# Fitting a nanobody to an MD-2-related lipid-recognition protein

How do you recognize a surface that is mostly grease? This site, on the MD-2-related lipid-recognition domain-containing protein of Polypedilum vanderplanki, is rich in phenylalanine, leucine and isoleucine, with a glutamate and a few glutamines among them. A binder has to cover the nonpolar side chains closely without leaving the polar ones buried and unpaired.

All structures and binding effects here are computed, and none has been measured.

Target: MSRWHLIFELFFLNLVFAKKAIFFYQKPQLNFDKNFLNISCDFSIYENGTKENPIEVLPEINAVFFKDVNIFTGSFSVTDVNSGQILIEQQFNICSWTKKSIFGYFLRPIIDLIENSSNFKIQCPFKKDKLMKIKQFDLKRFPFANFLPANKKRAVKITFNQGQKREEIICLVFYYMKVEINE

Starting nanobody: QVQLQESGGGLVQTGGSLRLSCKASGRTFSSYTFAWSRQAPGKQREFVASISGIDGSPYYSGSVKGRFTVSRDNAKETVYLQMNDLKPEDSAVYYCAAAGTFLLLVSNELYSYWGRGTQVTVSS

Predicted starting complex, target first:
């Protein structure tokens, strides 16, 4: 699958982007509740044989829950690192993403992106002792990557919570910068 | 593209309540994220609250959290701001804003469409 095909499926921009942009990522910081799950996120950086064209990082994520997850929620936020200003703060109920609803319908492209990169479907409940693997997930496919202005260092915080009291079980923090190339 | 019309402003006593409405016309309402911001004379526009297009999740600034509630009615294409326990420092022109994304945006500069505003005055 070509890069341009993946970009065309980027959420509801309804546009084919031919703009040149480079995304720089830092290795994520991953914290998780070892009593509830095991999870790893491994980034590999491959250069395209030149210093001017670095290869983008496509992480591999592996997770196993030690208990069934019947209620699964999360949040993500995007912050401008220099000013500390929060730009995006979105909460979501992962179980409701798979339901036939107006909001679930709008999320379908994101759900499909994740499921096409993984060995599982996003479907509650998430059963204990099942290996969940996401291969080569392209972070640029998230809606915020192209919406936010370029040339600013951003911090992304993603949390996942289980149960009615929203007990945090996963916290992922990473940094990126989008650099647009003027022609 | 999207036109926004605020209503429901007025004069209210300290401790009172008001409900603001923002009628949106134009493109697809349900995929848009909406916000309320306010501007008092001589001050910068202050972000108040936003509500996502994805699942109706709200976000509140610290100055209004617990007192204000943002909501949306997709069938009526209307966003509401319920303001309770109003204080004189809540007096301002209140603006409705929209962005063509379902993401919950919590910063004024990310909103592309703005209404003309409605005045809220809270008397002592």
């Amino acid at each position: 699958m070509s890069r341009w095909h993946l970009i065309f499926e980027l959420f509801f921009l309804n546009l084919v982007f031919a703009k040149k942009a480079i995304f720089f990522y830092q290795k994520p910081q991953l914290n998780f509740d070892k009593n509830f799950l095991n999870i790893s996120c491994d980034f590999s950086i491959y250069e395209n044989g030149t210093k001017e064209n670095p290869i983008e990082v496509l992480p591999e994520i592996n997770a196993v829950f030690f208990k069934d997850v019947n209620i699964f929620t999360g949040s993500f936020s995007v912050t401008d690192v220099n000013s500390g200003q929060i730009l995006i703060e979105q909460q979501f109920n992962i179980c409701s993403w798979t339901k036939k609803s107006i909001f679930g319908y709008f999320l379908r492209p994101i759900i499909d992106l994740i499921e096409n990169s993984s060995n599982f479907k996003i479907q509650c409940p998430f059963k204990k002792d099942k290996l969940m693997k996401i291969k080569q997930f392209d972070l640029k496919r998230f809606p915020f990557a192209n919406f936010l202005p370029a040339n600013k260092k951003r911090a992304v915080k993603i949390t996942f919570n289980q149960g009615q009291k929203r007990e945090e079980i996963i916290c992922l923090v990473f940094y990126y910068m989008k650099v647009e190339i003027n022609e | 593209q999207v036109q926004l019309q605020e209503s429901g402003g007025g004069l209210v006593q300290t401790g009172g309540s008001l409900r603001l409405s923002c009628k949106a016309s134009g493109r697809t309402f349900s995929s848009y994220t909406f916000a309320w911001s306010r501007q008092a004379p001589g001050k910068q526009r202050e972000f108040v609250a936003s509500i996502s297009g994805i699942d109706g999740s709200p976000y509140y600034s610290g100055s209004v959290k617990g007192r204000f509630t943002v909501s949306r009615d997709n069938a009526k294409e209307t966003v509401y701001l319920q303001m309770n326990d109003l204080k004189p420092e809540d007096s301002a022109v209140y603006y409705c804003a929209a962005a063509g994304t379902f993401l919950l945006l919590v910063s004024n500069e990310l909103y592309s469409y703005w209404g003309r505003g409605t005045q809220v005055t809270v008397s002592s």

Numbering runs sequentially along each chain, without an antibody scheme. Each mutant is made from, and compared with, the working design, meaning the best one so far.

## Mutant 1: glutamine for Asp55, phenylalanine for Leu104

With glutamine in place of Asp55 and phenylalanine in place of Leu104, the binder is predicted to stick far worse. Originally, Asp55 in CDR2 rests against target Phe103, while Leu104 in CDR3 hydrogen-bonds through its backbone to target Glu89 and Gln90. A bulky ring might disturb that pairing, but no reliable complex emerges to show which mutation is responsible. Both are dropped.

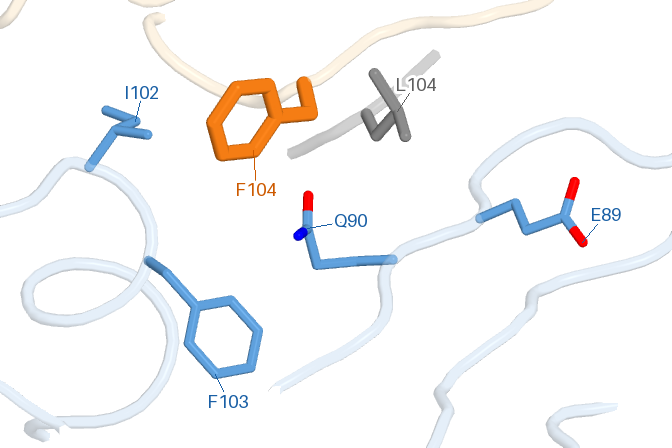
Phenylalanine in place of Leu104 near target Glu89 and Gln90, with the old side chain gray, the new one orange and the target's residues blue. In every panel, a dashed line is a polar contact in that particular model; the discussion ignores those that don't recur across predictions.

## Mutant 2: tryptophan for Ser30, leucine for Ile54, phenylalanine for Thr101

Tryptophan in place of Ser30, leucine in place of Ile54 and phenylalanine in place of Thr101 bring a predicted gain in binding. In CDR3, Thr101 meets only target Phe147, whereas the new ring also reaches Pro143 and Phe144. In CDR2, Leu54 keeps target Leu107 and adds Gln90, which gains hydrogen bonds from binder Asp55 and Ser57.

In CDR1, Ser30 grazes target Phe106 and Trp30 finds no steady partner, while binder Leu103 loses target Phe144. Fuller coverage of the aromatic patch plausibly helps, though no mutation is isolated. All three carry forward.

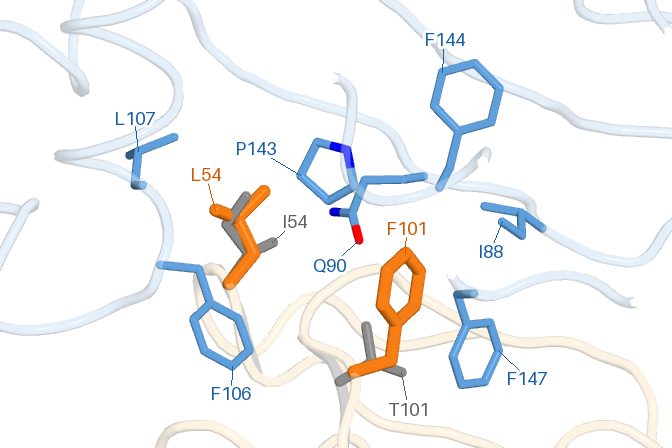
Leucine in place of Ile54 and phenylalanine in place of Thr101, with target Gln90, Leu107, Phe144 and Phe147.

## Mutant 3: phenylalanine for Leu54, threonine for Phe101

Phenylalanine in place of Leu54, with threonine in place of Phe101, greatly weakens the modelled interaction and leaves the binder's placement uncertain. Position 101 gives up the ring that covers target Pro143, Phe144 and Phe147, and a ring at 54 may crowd target Gln90 and Leu107. Neither is kept.

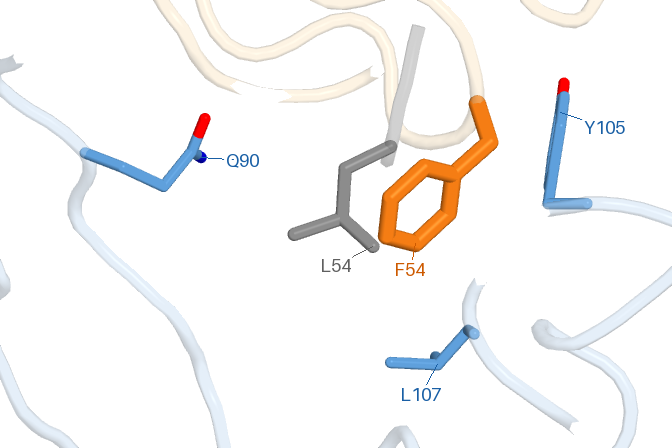
Phenylalanine in place of Leu54, overlaid on the earlier pose beside target Gln90, Tyr105 and Leu107.

## Mutant 4: methionine for Ala99, leucine for Phe102

Methionine in place of Ala99 and leucine in place of Phe102 are expected to leave binding about as tight as before. Met99 leans on target Phe147, which alanine only brushes. Phe102 sits against target Ile110 and Pro143, but Leu102 merely skims Gln90, Phe103 and Phe106. Binder Phe101 also gains target Ile88 as binder Leu110 loses Phe147. These changes may cancel, and the working design stands.

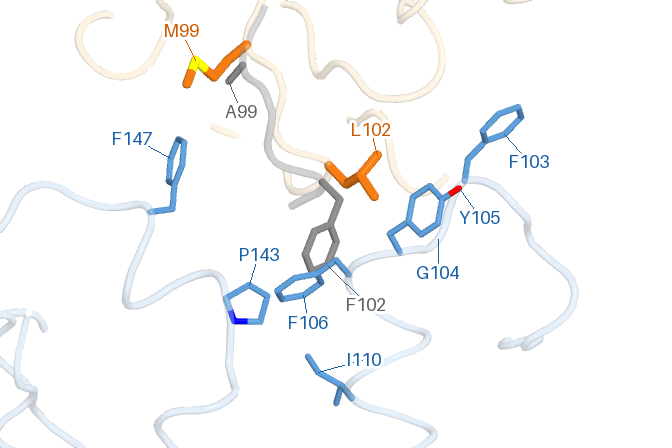
Leucine in place of Phe102 and methionine in place of Ala99, with target Phe106, Ile110, Pro143 and Phe147.

## Mutant 5: valine for Phe102, glutamate for Leu110

The mutant with valine in place of Phe102 and glutamate in place of Leu110 is computed to be a badly compromised binder, with no dependable bound structure. Valine probably falls short of target Ile110 and Pro143, which the ring reaches. Glutamate would put a charge where leucine meets target Leu87, Phe147 and Leu148, none of which can balance it. Both are discarded.

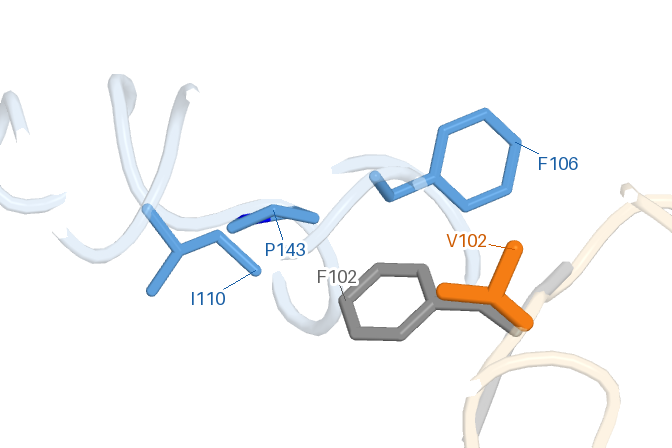
Valine in place of Phe102, superimposed on the earlier pose with target Phe106, Ile110 and Pro143.

## Mutant 6: arginine for Ser31, glutamine for Ala99

Bearing arginine in place of Ser31 and glutamine in place of Ala99, the binder is predicted to hold on better. Arg31 in CDR1 contacts target Phe106 as serine does, while Gln99 turns a glancing contact with target Phe147 into a steady one. Both side chains can lay methylene groups against a ring while keeping a polar tip in water, which may be the benefit. Both join the working design.

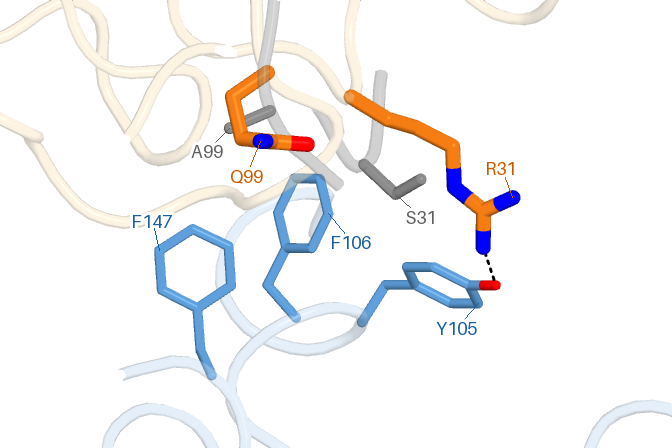
Arginine in place of Ser31 and glutamine in place of Ala99, with target Tyr105, Phe106 and Phe147.

## Mutant 7: arginine for Gln99, phenylalanine for Val106

Arginine in place of Gln99 and phenylalanine in place of Val106 cause a large predicted loss of binding. Val106 in CDR3 pairs its backbone with target Leu87 and also touches Ile86 and Glu89. A ring may not fit along that strand, and arginine brings a charge to the Phe147 contact, but the new contacts cannot be placed reliably. Neither carries forward.

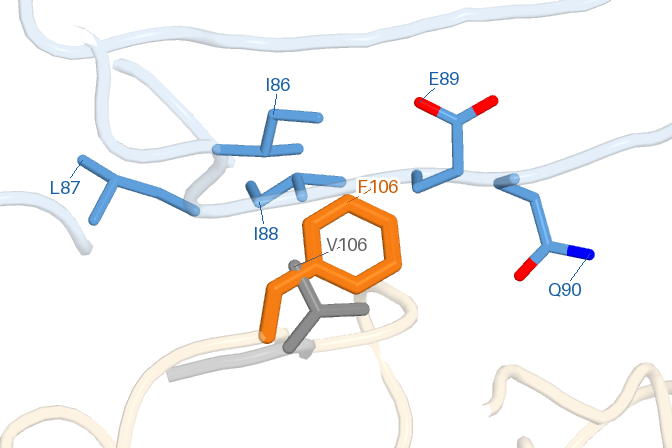
Phenylalanine in place of Val106, laid over the earlier pose along target Ile86 through Gln90.

## Mutant 8: arginine for Leu104, valine for Leu110

Arginine in place of Leu104, together with valine in place of Leu110, strengthens the modelled interaction. Arg104 preserves leucine's backbone hydrogen bonds to target Glu89 and Gln90, adding a salt bridge to Glu89 and a hydrogen bond to its backbone. Val110 retains target Leu87, Phe147 and Leu148.

Elsewhere, binder Ser52 hydrogen-bonds to target Gln90 and binder Glu109 reaches Leu87, while binder Phe102 loses Pro143. The charge pair is an attractive explanation, but it is not tested alone. Both mutations are kept.

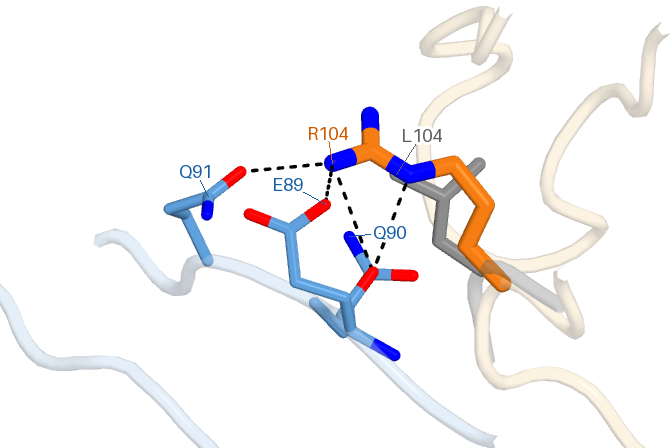
Arginine in place of Leu104, beside target Glu89, Gln90 and Gln91.

## Mutant 9: arginine for Tyr59, phenylalanine for Val106

Arginine in place of Tyr59 and phenylalanine in place of Val106 are expected to make a far looser binder, and no convincing complex forms. Tyr59 in CDR2 only grazes target Glu89, whereas Val106 lies against Ile86 and Leu87. Phe106 also appears in mutant 7, so crowding at the strand is the main suspect. The working design is unchanged.

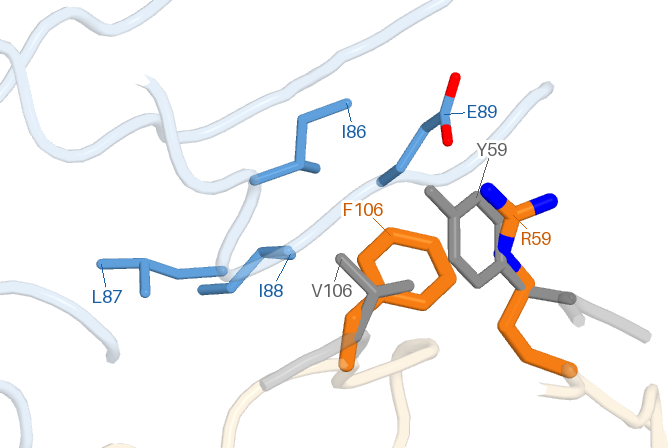
Phenylalanine in place of Val106 and arginine in place of Tyr59, with target Ile86 through Glu89.

## Mutant 10: leucine for Gln99, leucine for Val110

With leucine in place of both Gln99 and Val110, the mutant is computed to be a much poorer binder with no settled orientation. Both old residues touch target Phe147, and Val110 also meets Leu87 and Leu148. Leucine should suit such neighbors, so the contacts don't explain this. Earlier working designs carry Leu110, which casts suspicion on Leu99. The pair is dropped.

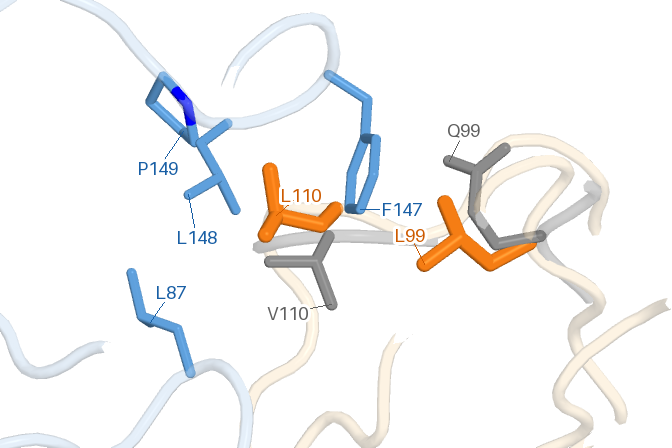
Leucine in place of Val110 and Gln99, overlaid on the earlier pose near target Leu87, Phe147 and Leu148.

## Mutant 11: tryptophan for Phe101, isoleucine for Val106

The binder with tryptophan in place of Phe101 and isoleucine in place of Val106 is predicted to stick far worse. Phe101 nestles among target Phe142, Phe144 and Phe147, and Val106 follows Ile86 and Leu87. Both replacements are larger, suggesting limited room, although there is no trustworthy structure to check. Neither is retained.

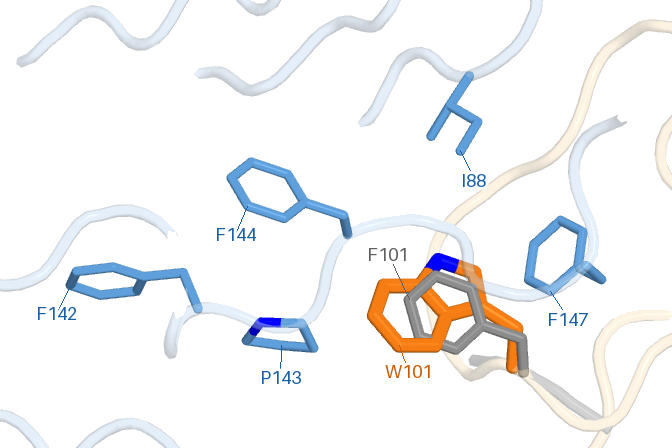
Tryptophan in place of Phe101, with target Ile88, Phe142, Phe144 and Phe147.

## Mutant 12: threonine for Phe101, leucine for Arg104

Threonine in place of Phe101 and leucine in place of Arg104, both starting residues, bring a predicted loss of binding. Thr101 keeps target Phe147 but loses Phe142 and Phe144. Leu104 maintains the backbone pairing without the Glu89 salt bridge, and binder Ser52 and Asp55 stop hydrogen-bonding to target Gln90. Backbone pairing apparently cannot make up for these side chains, so Phe101 and Arg104 stay.

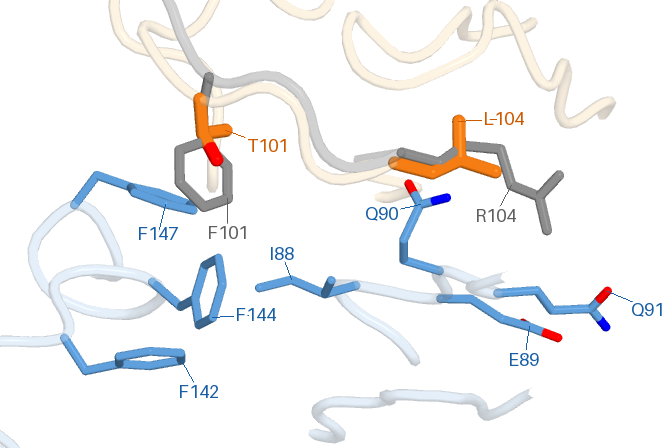
Leucine in place of Arg104 and threonine in place of Phe101, with target Glu89, Gln90, Phe144 and Phe147.

## Mutant 13: alanine for Gly53, leucine for Val110

Alanine in place of Gly53, with leucine in place of Val110, strengthens the computed interaction. Gly53 has no steady partner, but alanine reaches target Phe106 and may also stiffen CDR2. Leu110 keeps target Leu87 and Leu148 while losing Phe147, and binder Ser52 loses its hydrogen bond to Gln90. The added methyl is a plausible contributor, but the gain belongs to the pair, and both carry forward.

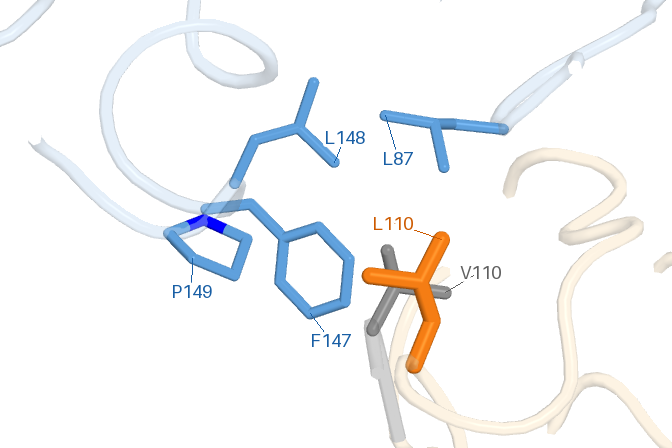
Leucine in place of Val110, with target Leu87, Phe147, Leu148 and Pro149.

## Mutant 14: asparagine for Ser107, serine for Leu110

Asparagine in place of Ser107 and serine in place of Leu110 are expected to loosen binding greatly. Asn107 still touches target Leu87 but lacks serine's hydrogen bond to Gln85. Ser110 lets go of target Leu87 and Leu148, probably being too short and polar to cover them. Binder Leu54 and Leu103 also lose target Phe92, suggesting a wider shift. Both mutations are discarded.

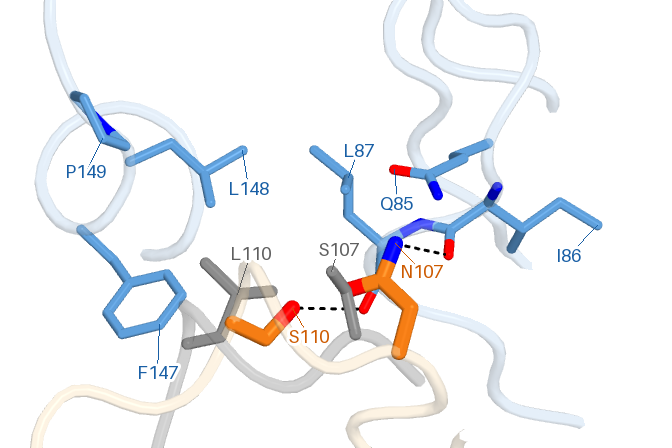
Asparagine in place of Ser107 and serine in place of Leu110, with target Gln85, Leu87 and Leu148.

## Mutant 15: threonine for Ser52, glutamate for Asp55, tryptophan for Phe101

Threonine in place of Ser52, glutamate in place of Asp55 and tryptophan in place of Phe101 give a binder modelled as severely compromised, with no clear docking position. The old residues respectively skim target Gln90, touch Phe103, and cover Phe144 and Phe147. Every mutation adds bulk, and Trp101 recurs from mutant 11, so crowding is plausible. None is kept.

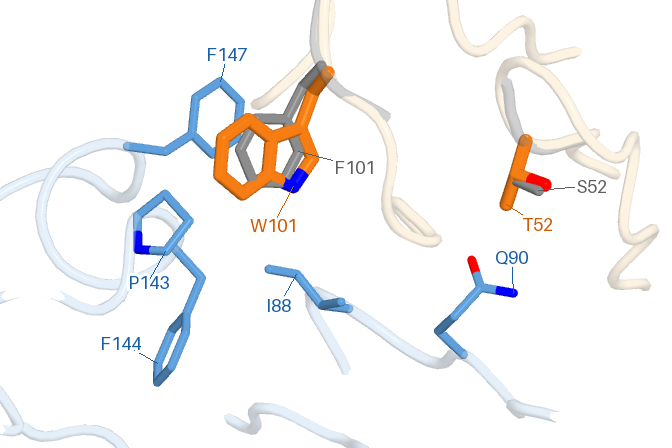
Tryptophan in place of Phe101 and threonine in place of Ser52, laid over the earlier pose with target Gln90, Phe144 and Phe147.

## Mutant 16: leucine for Arg31, tryptophan for Gln99, threonine for Leu103

With leucine in place of Arg31, tryptophan in place of Gln99 and threonine in place of Leu103, the binder is predicted to hold on far worse and cannot be positioned reliably. Leucine cannot reproduce arginine's hydrogen bond to target Tyr105, and tryptophan may crowd Phe147. Threonine probably underfills the space Leu103 occupies among target Phe76, Ile88, Gln90 and Phe92. All three are dropped.

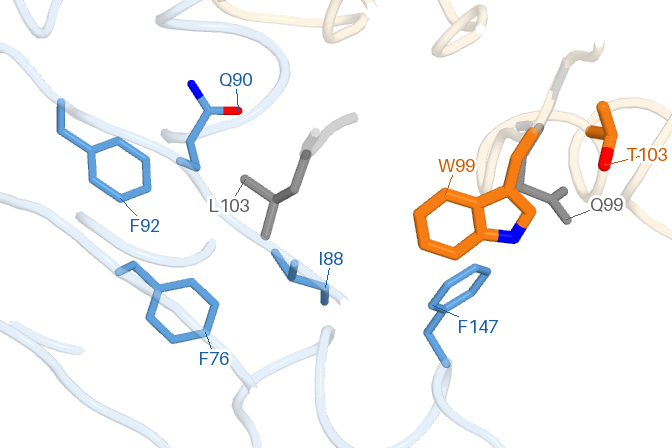
Threonine in place of Leu103 and tryptophan in place of Gln99, superimposed on the earlier pose with target Phe76, Ile88, Phe92 and Phe147.

## The final design

Mutant 13 is the best overall, with a confidently modelled interface and far better predicted binding than the start. It carries Trp30, Arg31, Ala53, Leu54, Gln99, Phe101 and Arg104. Trp30, initially without a partner, now lies against target Tyr105 and Phe106.

Final sequence: QVQLQESGGGLVQTGGSLRLSCKASGRTFWRYTFAWSRQAPGKQREFVASISALDGSPYYSGSVKGRFTVSRDNAKETVYLQMNDLKPEDSAVYYCAAQGFFLRLVSNELYSYWGRGTQVTVSS

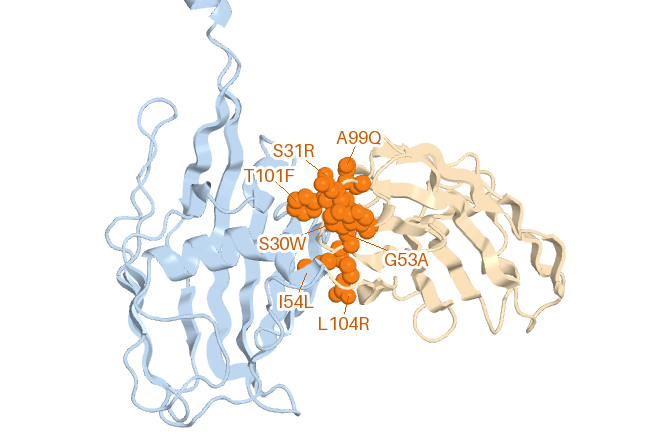
The whole final complex, with the target pale blue, the binder pale orange and side chains that differ from the start as orange spheres.

## What this target wants

The predictions favor a CDR3 that pairs with the target's strand, using the backbones of binder positions 104 and 106 against target Glu89 and Leu87. The favored side chains are arginine at 104 for the salt bridge, a compact valine at 106, and serine at 107 to hydrogen-bond with target Gln85.

Around that strand, they favor closely sized nonpolar groups: Phe101 against target Phe144 and Phe147, Leu103 against target Phe76, Ile88 and Phe92, and leucine or valine at 110 against target Leu87 and Leu148. Binder Gln99 adds cover for Phe147, while Trp30, Arg31, Ala53, Leu54 and Phe102 gather around the target helix bearing Tyr105 and Phe106.

The designs predicted to bind worse include those with polar or charged residues at 110, anything larger than valine at 106, threonine or tryptophan at 101, and arginine, leucine or tryptophan at 99. These mutations all come with others, so individual blame remains an inference. Even on this greasy surface, the predictions favor fit and paired polar groups over sheer hydrophobic bulk.